The target is a 2OG-Fe dioxygenase family protein from Paenibacillus mucilaginosus, or possibly one domain of it: MVRRHVRPPRAGERLGHQDHQYRILAKPQEAGLPTPEGIHRDGTTFILTFLIERCSIEGGETGIYSLNREPIGRLTLAEPMDCIIGDDRRTMHGVTPVTLRPGAESGYRDVLIAAFTKIPRGND

The starting design is a 93-residue minibinder: QILILFIRFKKYLEEAEKKGEKAFYKKLKKRFAEIMEILDEVEEEAVKKFLKQLEEQLKEYEKRKGKRAKKYIKVLKVMIFMIREYFKEKKKQ

Backbone model:
Amino acid sequence: MVRRHVRPPRAGERLGHQDHQYRILAKPQEAGLPTPEGIHRDGTTFILTFLIERCSIEGGETGIYSLNREPIGRLTLAEPMDCIIGDDRRTMHGVTPVTLRPGAESGYRDVLIAAFTKIPRGND
Amino acid sequence: QILILFIRFKKYLEEAEKKGEKAFYKKLKKRFAEIMEILDEVEEEAVKKFLKQLEEQLKEYEKRKGKRAKKYIKVLKVMIFMIREYFKEKKKQ
């Protein structure tokens, strides 16, 4: 099981530098922030996000926006094996905070994230 | 021109478990075309690297027991299968 904490630590297990698995923790009175930078682009061609697991959380809704920040759609990776592939050249994205379900002492959202960059084609 | 592709692989995997891989391919036919368009736009080495990382994670999760591990294994196997099918189709071209 791997984990990535926002900014200072990659506490616990971490993704290796080739691993794409991210865990965002939610704690009592401390929401997890999958995209602490807010609505953004990563500067690649496609971003793939693949849900591994949600445990004891609410939220974590993905918003997709035009480059003018107009909403295109909202959807939540809710079940294992849910997958989004987005065109990072033509859209922006963000994910809402994850919060604990009532009665839970901890929770998390685990995803695989892959970023793909377009290569120049020979006939480009 | 795909802006967003949202896929719920669980439904397809459940169908394959009940009816075999022909049902799986039938459910994925439309999605294959969309997936191939996306993969053709990106650097092949990046796709190979991602595939290798998925295979490594599969090996790690296969060491685990329980229903949670089985879910992760199913997720990884579907992704690996689709990427391998992409490379098979690319060879035919």

The binder lays a strand alongside the target's Cys83 to Asp87, joined by backbone hydrogen bonds. Its helices cover a greasy patch that includes the target's Phe46, Leu48, Phe50 and Met81, with the charged Glu79, Asp82, Arg89 and Arg90 nearby. Every structure and change in binding here comes from a computer model, and none has been measured.

Replacements are always in the binder, and the residues they contact belong to the target. The starting design is the first running best.

## Trial 1: Positions 3, 5 and 9

Leu3 rests on the target's Arg90 and Thr91, Leu5 on Ile85, and Phe9 on Phe50, Met81 and Cys83. How does a variant with Leu3Phe, Leu5Glu and Phe9Ile fare against the running best?

It is predicted to fare worse. Phe3 keeps the old contacts, but Glu5 holds Ile85 only through its backbone, and Ile9 reaches just Met81. Thinner hydrophobic packing is the likely cost.

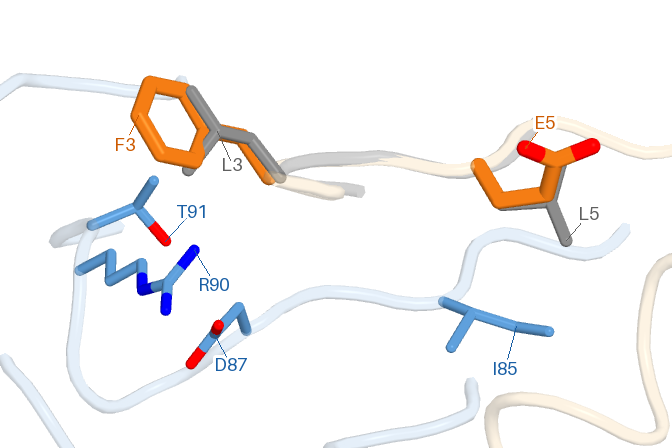
Leu3Phe and Leu5Glu near Ile85, Asp87, Arg90 and Thr91, with old side chains gray, new ones orange and target residues blue. Here and below, any dashes link polar atoms that lie close in one sampled model; the discussion ignores those that don't recur across predictions.

## Trial 2: Positions 38, 54 and 74

Ile38 lies against the target's Phe46 and Ile85, Leu54 has no lasting contact, and Lys74 grazes Met81. Do Ile38Val, Leu54Tyr and Lys74Tyr leave affinity intact?

No, predicted affinity drops. Tyr54 hydrogen-bonds to His17 and Tyr74 meets Met81, but the binder shifts and the shorter Val38 loses Ile85. The new contacts may come at the expense of overall fit.

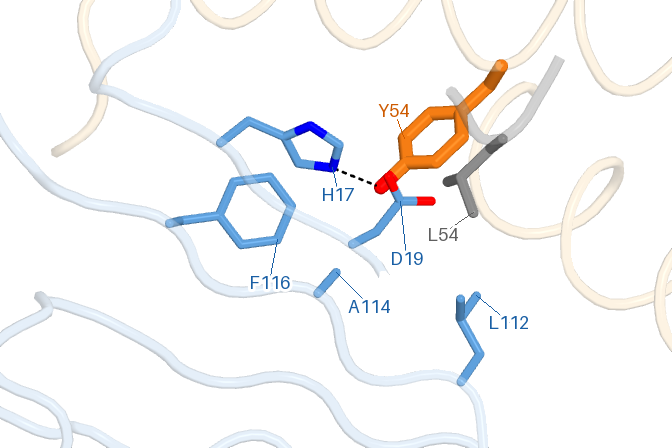
Leu54Tyr with the target's His17, Asp19 and Phe116.

## Trial 3: Positions 9, 13, 41 and 42

Phe9 and Leu13 both touch the target's Met81. Glu41 and Val42 lean on Phe46, and Glu41 forms a salt bridge with Arg89. Is combining Phe9Tyr, Leu13Val, Glu41Phe and Val42Ala an improvement or a regression?

A regression, the model says. Tyr9 keeps only Met81, Val13 falls out of reach, and Ala42 loses Phe46. Phe41 picks up Lys118 but cannot form the salt bridge. Several small losses probably add up.

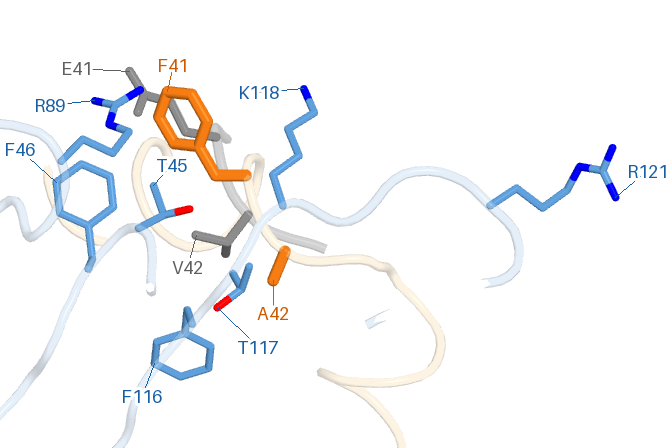
Glu41Phe and Val42Ala with the target's Phe46, Arg89, Phe116 and Lys118.

## Trial 4: Positions 2, 38, 41 and 57

Ile2's backbone hydrogen-bonds to the target's Arg90, and Gln57 to Gln21. Ile38 and Glu41 share Phe46, with Glu41 also paired to Arg89. What effect do Ile2Pro, Ile38Tyr, Glu41Gln and Gln57Ala have?

A neutral one: computed binding is about the same. Both hydrogen bonds and the salt bridge go, while Tyr38 retains Phe46 and Ile85, and Gln41 finds Lys118 and the backbone of Ile119. The lost polar links seem dispensable, or at least replaceable.

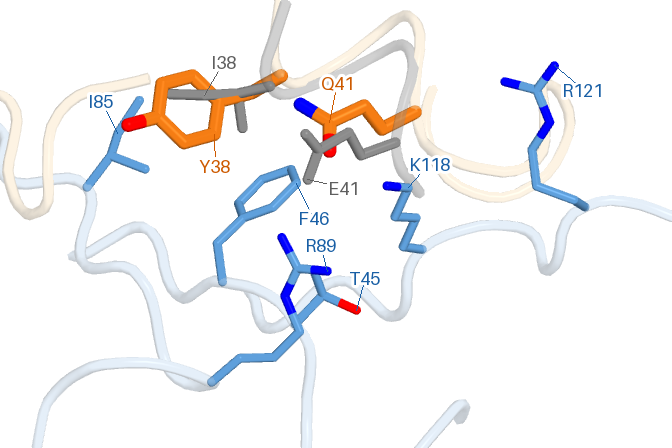
Glu41Gln and Ile38Tyr with the target's Phe46, Ile85, Arg89 and Lys118.

## Trial 5: Positions 2, 8, 10 and 49

Arg8 and Lys10 form salt bridges with the target's Asp82 and Glu79, respectively. Ile2 bonds to Arg90, and Lys49 skims Gln18. How does the design fare with Ile2Leu, Arg8Ile, Lys10Tyr and Lys49Asn?

Far worse in the prediction. The model cannot place the binder reliably, so there are no new contacts to read. Removing positive charge beside an acidic stretch of the target is a plausible cause.

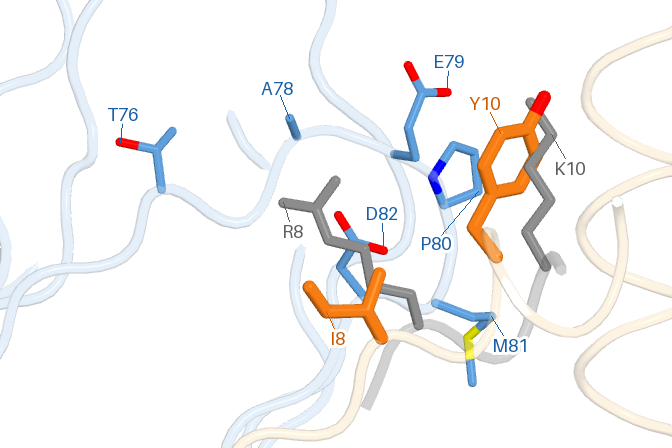
Arg8Ile and Lys10Tyr with the target's Glu79, Met81 and Asp82.

## Trial 6: Positions 2, 8, 41 and 75

Ile2 bonds to the target's Arg90, Arg8 pairs with Asp82, Glu41 pairs with Arg89, and Val75 sits on Phe50. Does affinity survive Ile2Phe, Arg8Glu, Glu41Lys and Val75Ala?

No, it is predicted to fall sharply. Phe2 reaches Phe46 and Ile85, and Ala75 touches Phe50 and Met81, but both charge reversals break salt bridges. Glu8 now sits close to the equally negative Asp82, which probably repels it.

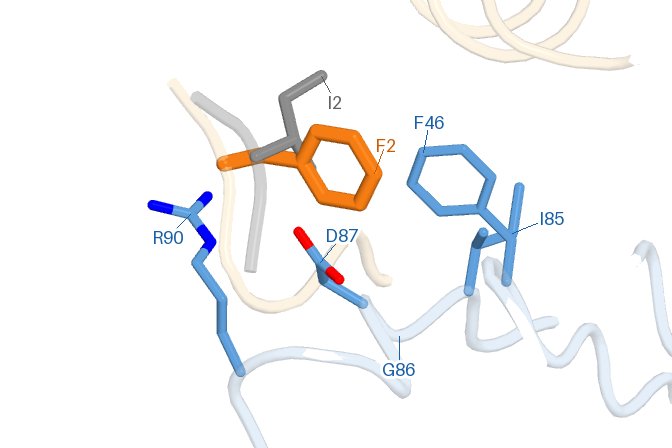
Ile2Phe with the target's Phe46, Ile85 and Arg90.

## Trial 7: Positions 41, 68 and 79

Met79 nestles against the target's Leu48 and Phe50, Glu41 meets Phe46 and Arg89, and Arg68 has no regular partner. Do Glu41Ser, Arg68Val and Met79Lys make an improvement or a regression?

A large predicted regression. Ser41 only brushes Phe46, Val68 stays clear of the target, and Lys79 keeps Phe50 but loses Leu48. Burying a charge among hydrophobic residues is costly, making Lys79 the main suspect.

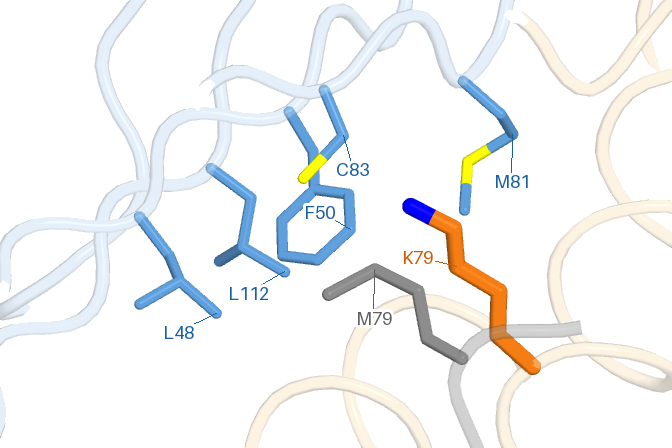
Met79Lys with the target's Leu48, Phe50 and Leu112.

## Trial 8: Positions 1, 38, 40 and 43

Gln1 touches the target's Arg90, Ile38 touches Phe46 and Ile85, and Glu43 bonds to Thr117 backbone to backbone. Asp40 has no steady partner. How do Gln1Asp, Ile38Val, Asp40Tyr and Glu43Ile affect binding?

Unfavourably: modelled binding suffers. Asp1 gains a salt bridge to Arg90, Val38 keeps its partners, and Tyr40 finds none. However, Ile43 loses the Thr117 bond and the binder's Val42 leaves Phe46, suggesting that this loop sits less snugly.

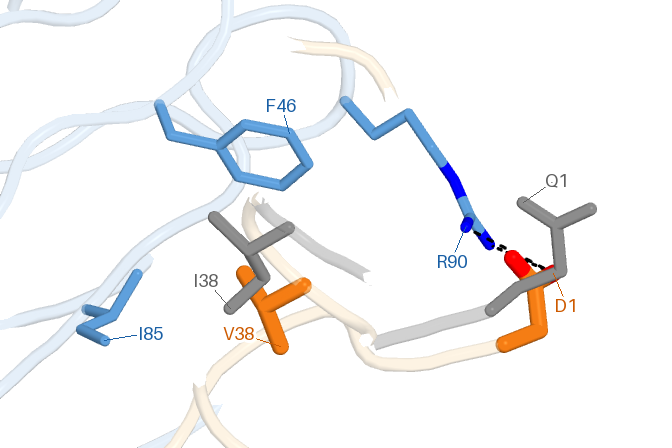
Ile38Val and Gln1Asp with the target's Phe46, Ile85 and Arg90.

## Trial 9: Positions 41, 50 and 75

The binder's Phe50 covers the target's Ala114 and Phe116, while Val75 touches the target's own Phe50. Glu41 meets Phe46 and Arg89. How does a variant with Glu41Leu, Phe50Tyr and Val75Tyr fare?

Worse, by the model's estimate. Tyr50 adds His17, but Leu41 loses hold of the target and Tyr75 trades Phe50 for Met81. A ring may be too bulky for position 75.

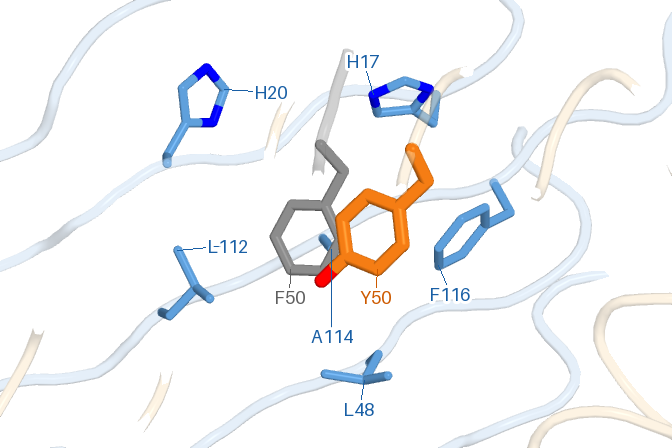
Phe50Tyr with the target's His17, Ala114 and Phe116.

## Trial 10: Positions 2, 8, 41 and 43

Ile2 and Glu43 make backbone bonds to the target's Arg90 and Thr117, while Arg8 and Glu41 pair with Asp82 and Arg89. Is affinity preserved with Ile2Thr, Arg8Tyr, Glu41Leu and Glu43Arg?

No, predicted affinity drops steeply, and no trustworthy binding arrangement emerges. As in trials 5 and 6, Arg8 is gone, which hints at its importance, though position 2 also changes each time.

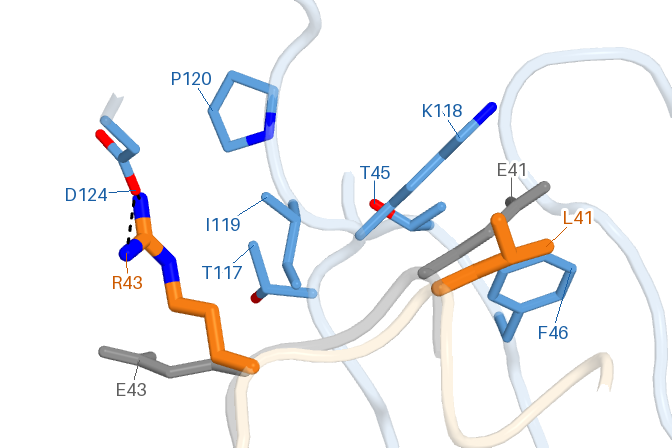
Glu41Leu and Glu43Arg with the target's Phe46, Thr117 and Ile119.

## Trial 11: Positions 3, 9 and 64

Leu3 bonds to the backbone of the target's Asp87, Phe9 sits among Phe50, Met81 and Cys83, and Arg64 touches Met1. Are Leu3Tyr, Phe9Lys and Arg64Phe a step forward or back?

A step back in computed binding. The binder shifts, Lys9 and Phe64 make no stable contact, and Tyr3 merely grazes the target's strand. The backbone bonds to Asp87 and Ile85 disappear. Lysine is probably a poor substitute for a ring in such greasy surroundings.

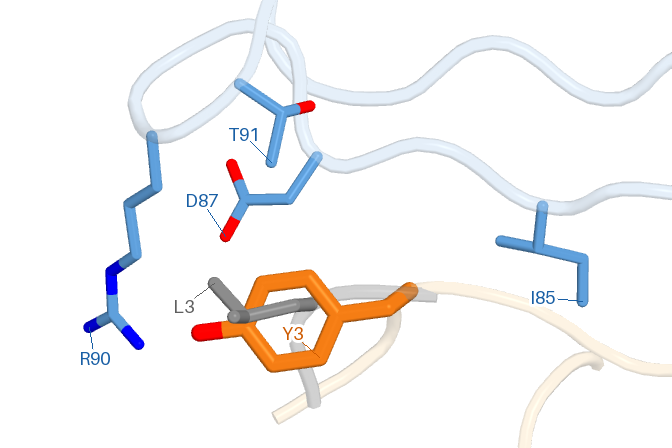
Leu3Tyr with the target's Ile85, Asp87, Arg90 and Thr91.

## Trial 12: Positions 5, 6 and 13

Leu5 lies on the target's Ile85, Phe6 spans Leu75, Leu77, Asp82 and Ile84, and Leu13 touches Met81. What do Leu5Val, Phe6Met and Leu13Pro do to binding?

They are predicted to weaken it. Val5 keeps its contacts, Met6 loses Asp82, and Pro13 loses Met81. Proline lacks the backbone NH that a helix relies on, so it may also disturb the helix carrying Phe9.

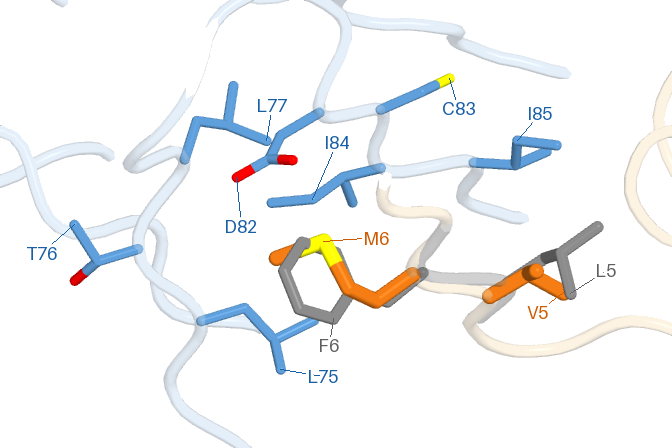
Phe6Met and Leu5Val with the target's Leu75, Leu77, Ile84 and Ile85.

## Trial 13: Positions 8, 9, 40 and 72

Arg8 pairs with the target's Asp82, Phe9 fills the patch by Met81, Tyr72 touches Ile52, and Asp40 is unengaged. How does the binder fare with Arg8Tyr, Phe9Asp, Asp40Asn and Tyr72Phe?

It fares worse in the model. Tyr8 moves to Glu79 and Phe72 adds Met81, while Asp9 and Asn40 hold nothing. The binder shifts and loses its backbone bond to Asp87, possibly because positions 8 and 9 no longer anchor the strand's end.

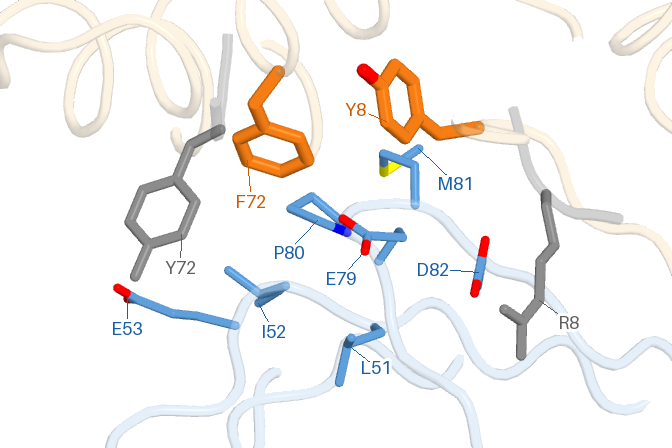
Arg8Tyr and Tyr72Phe with the target's Ile52, Glu79, Met81 and Asp82.

## Trial 14: Positions 7, 41, 53 and 76

Ile7 bonds to the backbone of the target's Cys83, and Glu41 meets Phe46 and Arg89. Gln53 is just within reach of Asp19 and His20, and Leu76 of Phe50. Do Ile7Leu, Glu41Ala, Gln53Ile and Leu76Asn leave affinity intact?

No, expected affinity falls. Leu7 keeps the backbone bond, Ile53 settles on His20, Ala41 loses Arg89, and Asn76 loses touch. These modest changes offer no clear explanation, since trial 4 tolerates losing the same salt bridge.

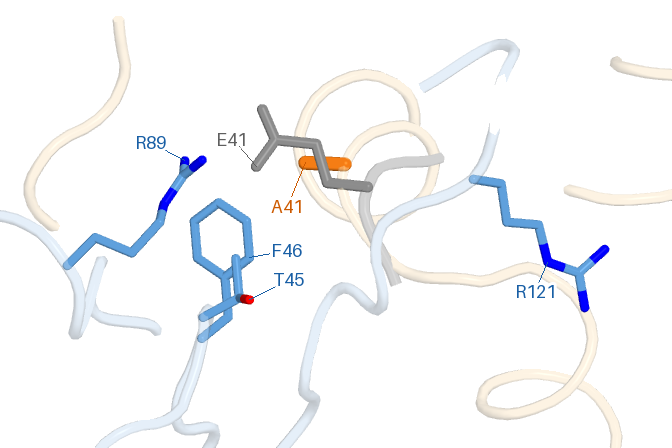
Glu41Ala with the target's Phe46 and Arg89.

## Trial 15: Positions 4, 10 and 75

Ile4 rests on the target's Ile64 and Ile84, Lys10 pairs with Glu79, and Val75 touches Phe50. Is a variant with Ile4Phe, Lys10Ser and Val75Ile an improvement or a regression?

Neither; it is predicted to perform on par. Phe4 extends to Ile72, Gly73 and Leu75, and Ile75 adds Ile52 and Met81, while Ser10 gives up the salt bridge. Broader packing may be offsetting that loss.

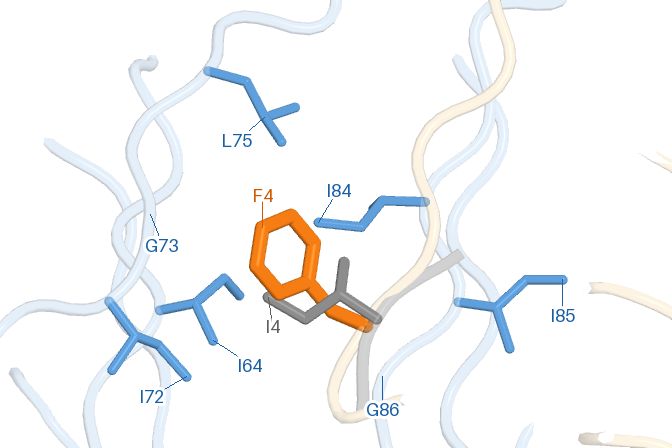
Ile4Phe with the target's Ile64, Ile72, Gly73, Leu75 and Ile84.

## Trial 16: Positions 4, 7, 9 and 43

Ile4 touches the target's Ile64 and Ile84, and Phe9 touches Phe50, Met81 and Cys83. Ile7 and Glu43 make backbone bonds to Cys83 and Thr117. What is the effect of Ile4Lys, Ile7Val, Phe9Tyr and Glu43Met?

Strongly unfavourable in the prediction, with no dependable placement of the binder. Lysine at 4 and tyrosine at 9 would both bring polar groups to hydrophobic surfaces, a likely source of trouble.

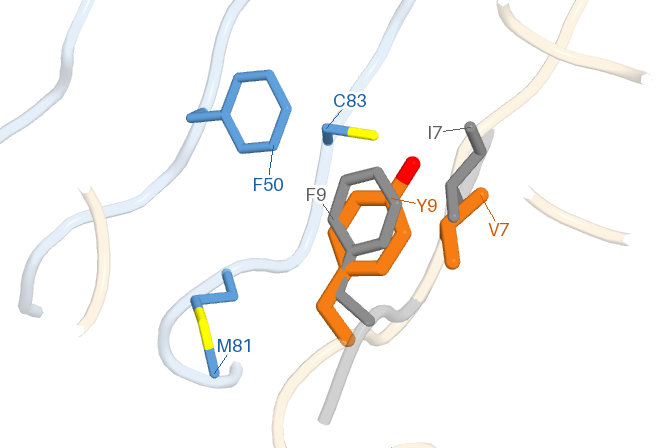
Phe9Tyr and Ile7Val with the target's Phe50, Met81 and Cys83.

## Trial 17: Positions 1, 4 and 79

Gln1 contacts the target's Arg90, Ile4 lies on Ile64 and Ile84, and Met79 on Leu48 and Phe50. How does the design fare with Gln1Pro, Ile4Phe and Met79Leu?

Far better, the model predicts, and all three carry forward into a new running best. Pro1 rests on Arg90, Phe4 covers Ile64, Gly73 and Leu75, and Leu79 adds Leu112 to the old contacts. The binder's Lys74 and Val78 also settle on Met81. Closer hydrophobic packing likely helps, though no single replacement can take the credit.

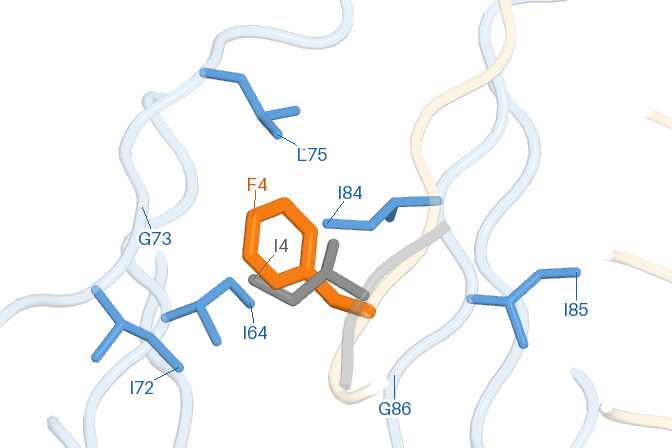
Ile4Phe with the target's Ile64, Gly73, Leu75 and Ile84.

## Trial 18: Positions 38, 49, 57 and 75

In the new running best, Ile38 touches the target's Phe46 and Ile85, and Val75 touches Phe50, Ile52, Met81 and Leu112. Lys49 is unengaged, and Gln57 skims Asp19. Do Ile38Tyr, Lys49Ser, Gln57Ser and Val75Ile preserve affinity?

Predicted affinity actually increases, and all four are kept. Tyr38 stretches on to Gly86 and Asp87, Ile75 retains its neighbours apart from Leu112, and neither serine engages the target. Tyr38's wider reach may contribute, but Tyr38 and Ile75 each appear earlier in variants that only break even, so context seems to matter.

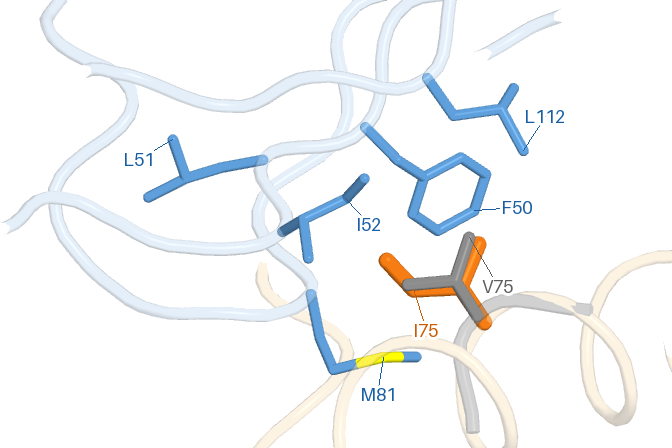
Val75Ile with the target's Phe50, Ile52, Met81 and Leu112.

## What this target wants

The best design overall combines the replacements from trials 17 and 18: PILFLFIRFKKYLEEAEKKGEKAFYKKLKKRFAEIMEYLDEVEEEAVKSFLKQLEESLKEYEKRKGKRAKKYIKILKVLIFMIREYFKEKKKQ

The model is confident in its interface and predicts much better binding than at the start.

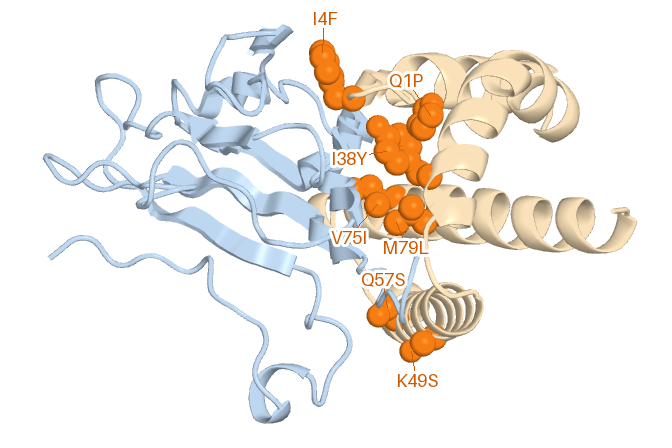
The whole final complex, with the target pale blue, the binder pale orange and side chains that differ from the start as orange spheres.

Because replacements always come in groups, advice on any one position is an inference. The predictions favor a strand whose positions 3, 5, 7 and 9 make backbone bonds to the target's Asp87, Ile85, Cys83 and Met81. Around it they favor hydrophobic side chains: leucine at 5, phenylalanine at 4 and 6 facing the target's Leu75, and phenylalanine at 9 on the target's Phe50 and Met81. Arginine at 8 supplies a positive partner for Asp82. Every variant that replaces Arg8 or Phe9 is predicted to bind worse.

In the helices, the predictions favor leucine at 13 by the target's Met81, tyrosine at 38 over Phe46 and Ile85, and phenylalanine at 50 against Phe116. Medium-sized aliphatic residues, isoleucine at 75 and leucine at 79, suit the patch around the target's Phe50. Polar contacts at 2, 10, 41 and 57 look more negotiable.

The changes to avoid, on this computed evidence, are charges at the hydrophobic positions 4, 5, 9 and 79, an acid at 8 facing the target's Asp82, smaller side chains at 13, 38 and 42, and alanine or a bulky ring at 75.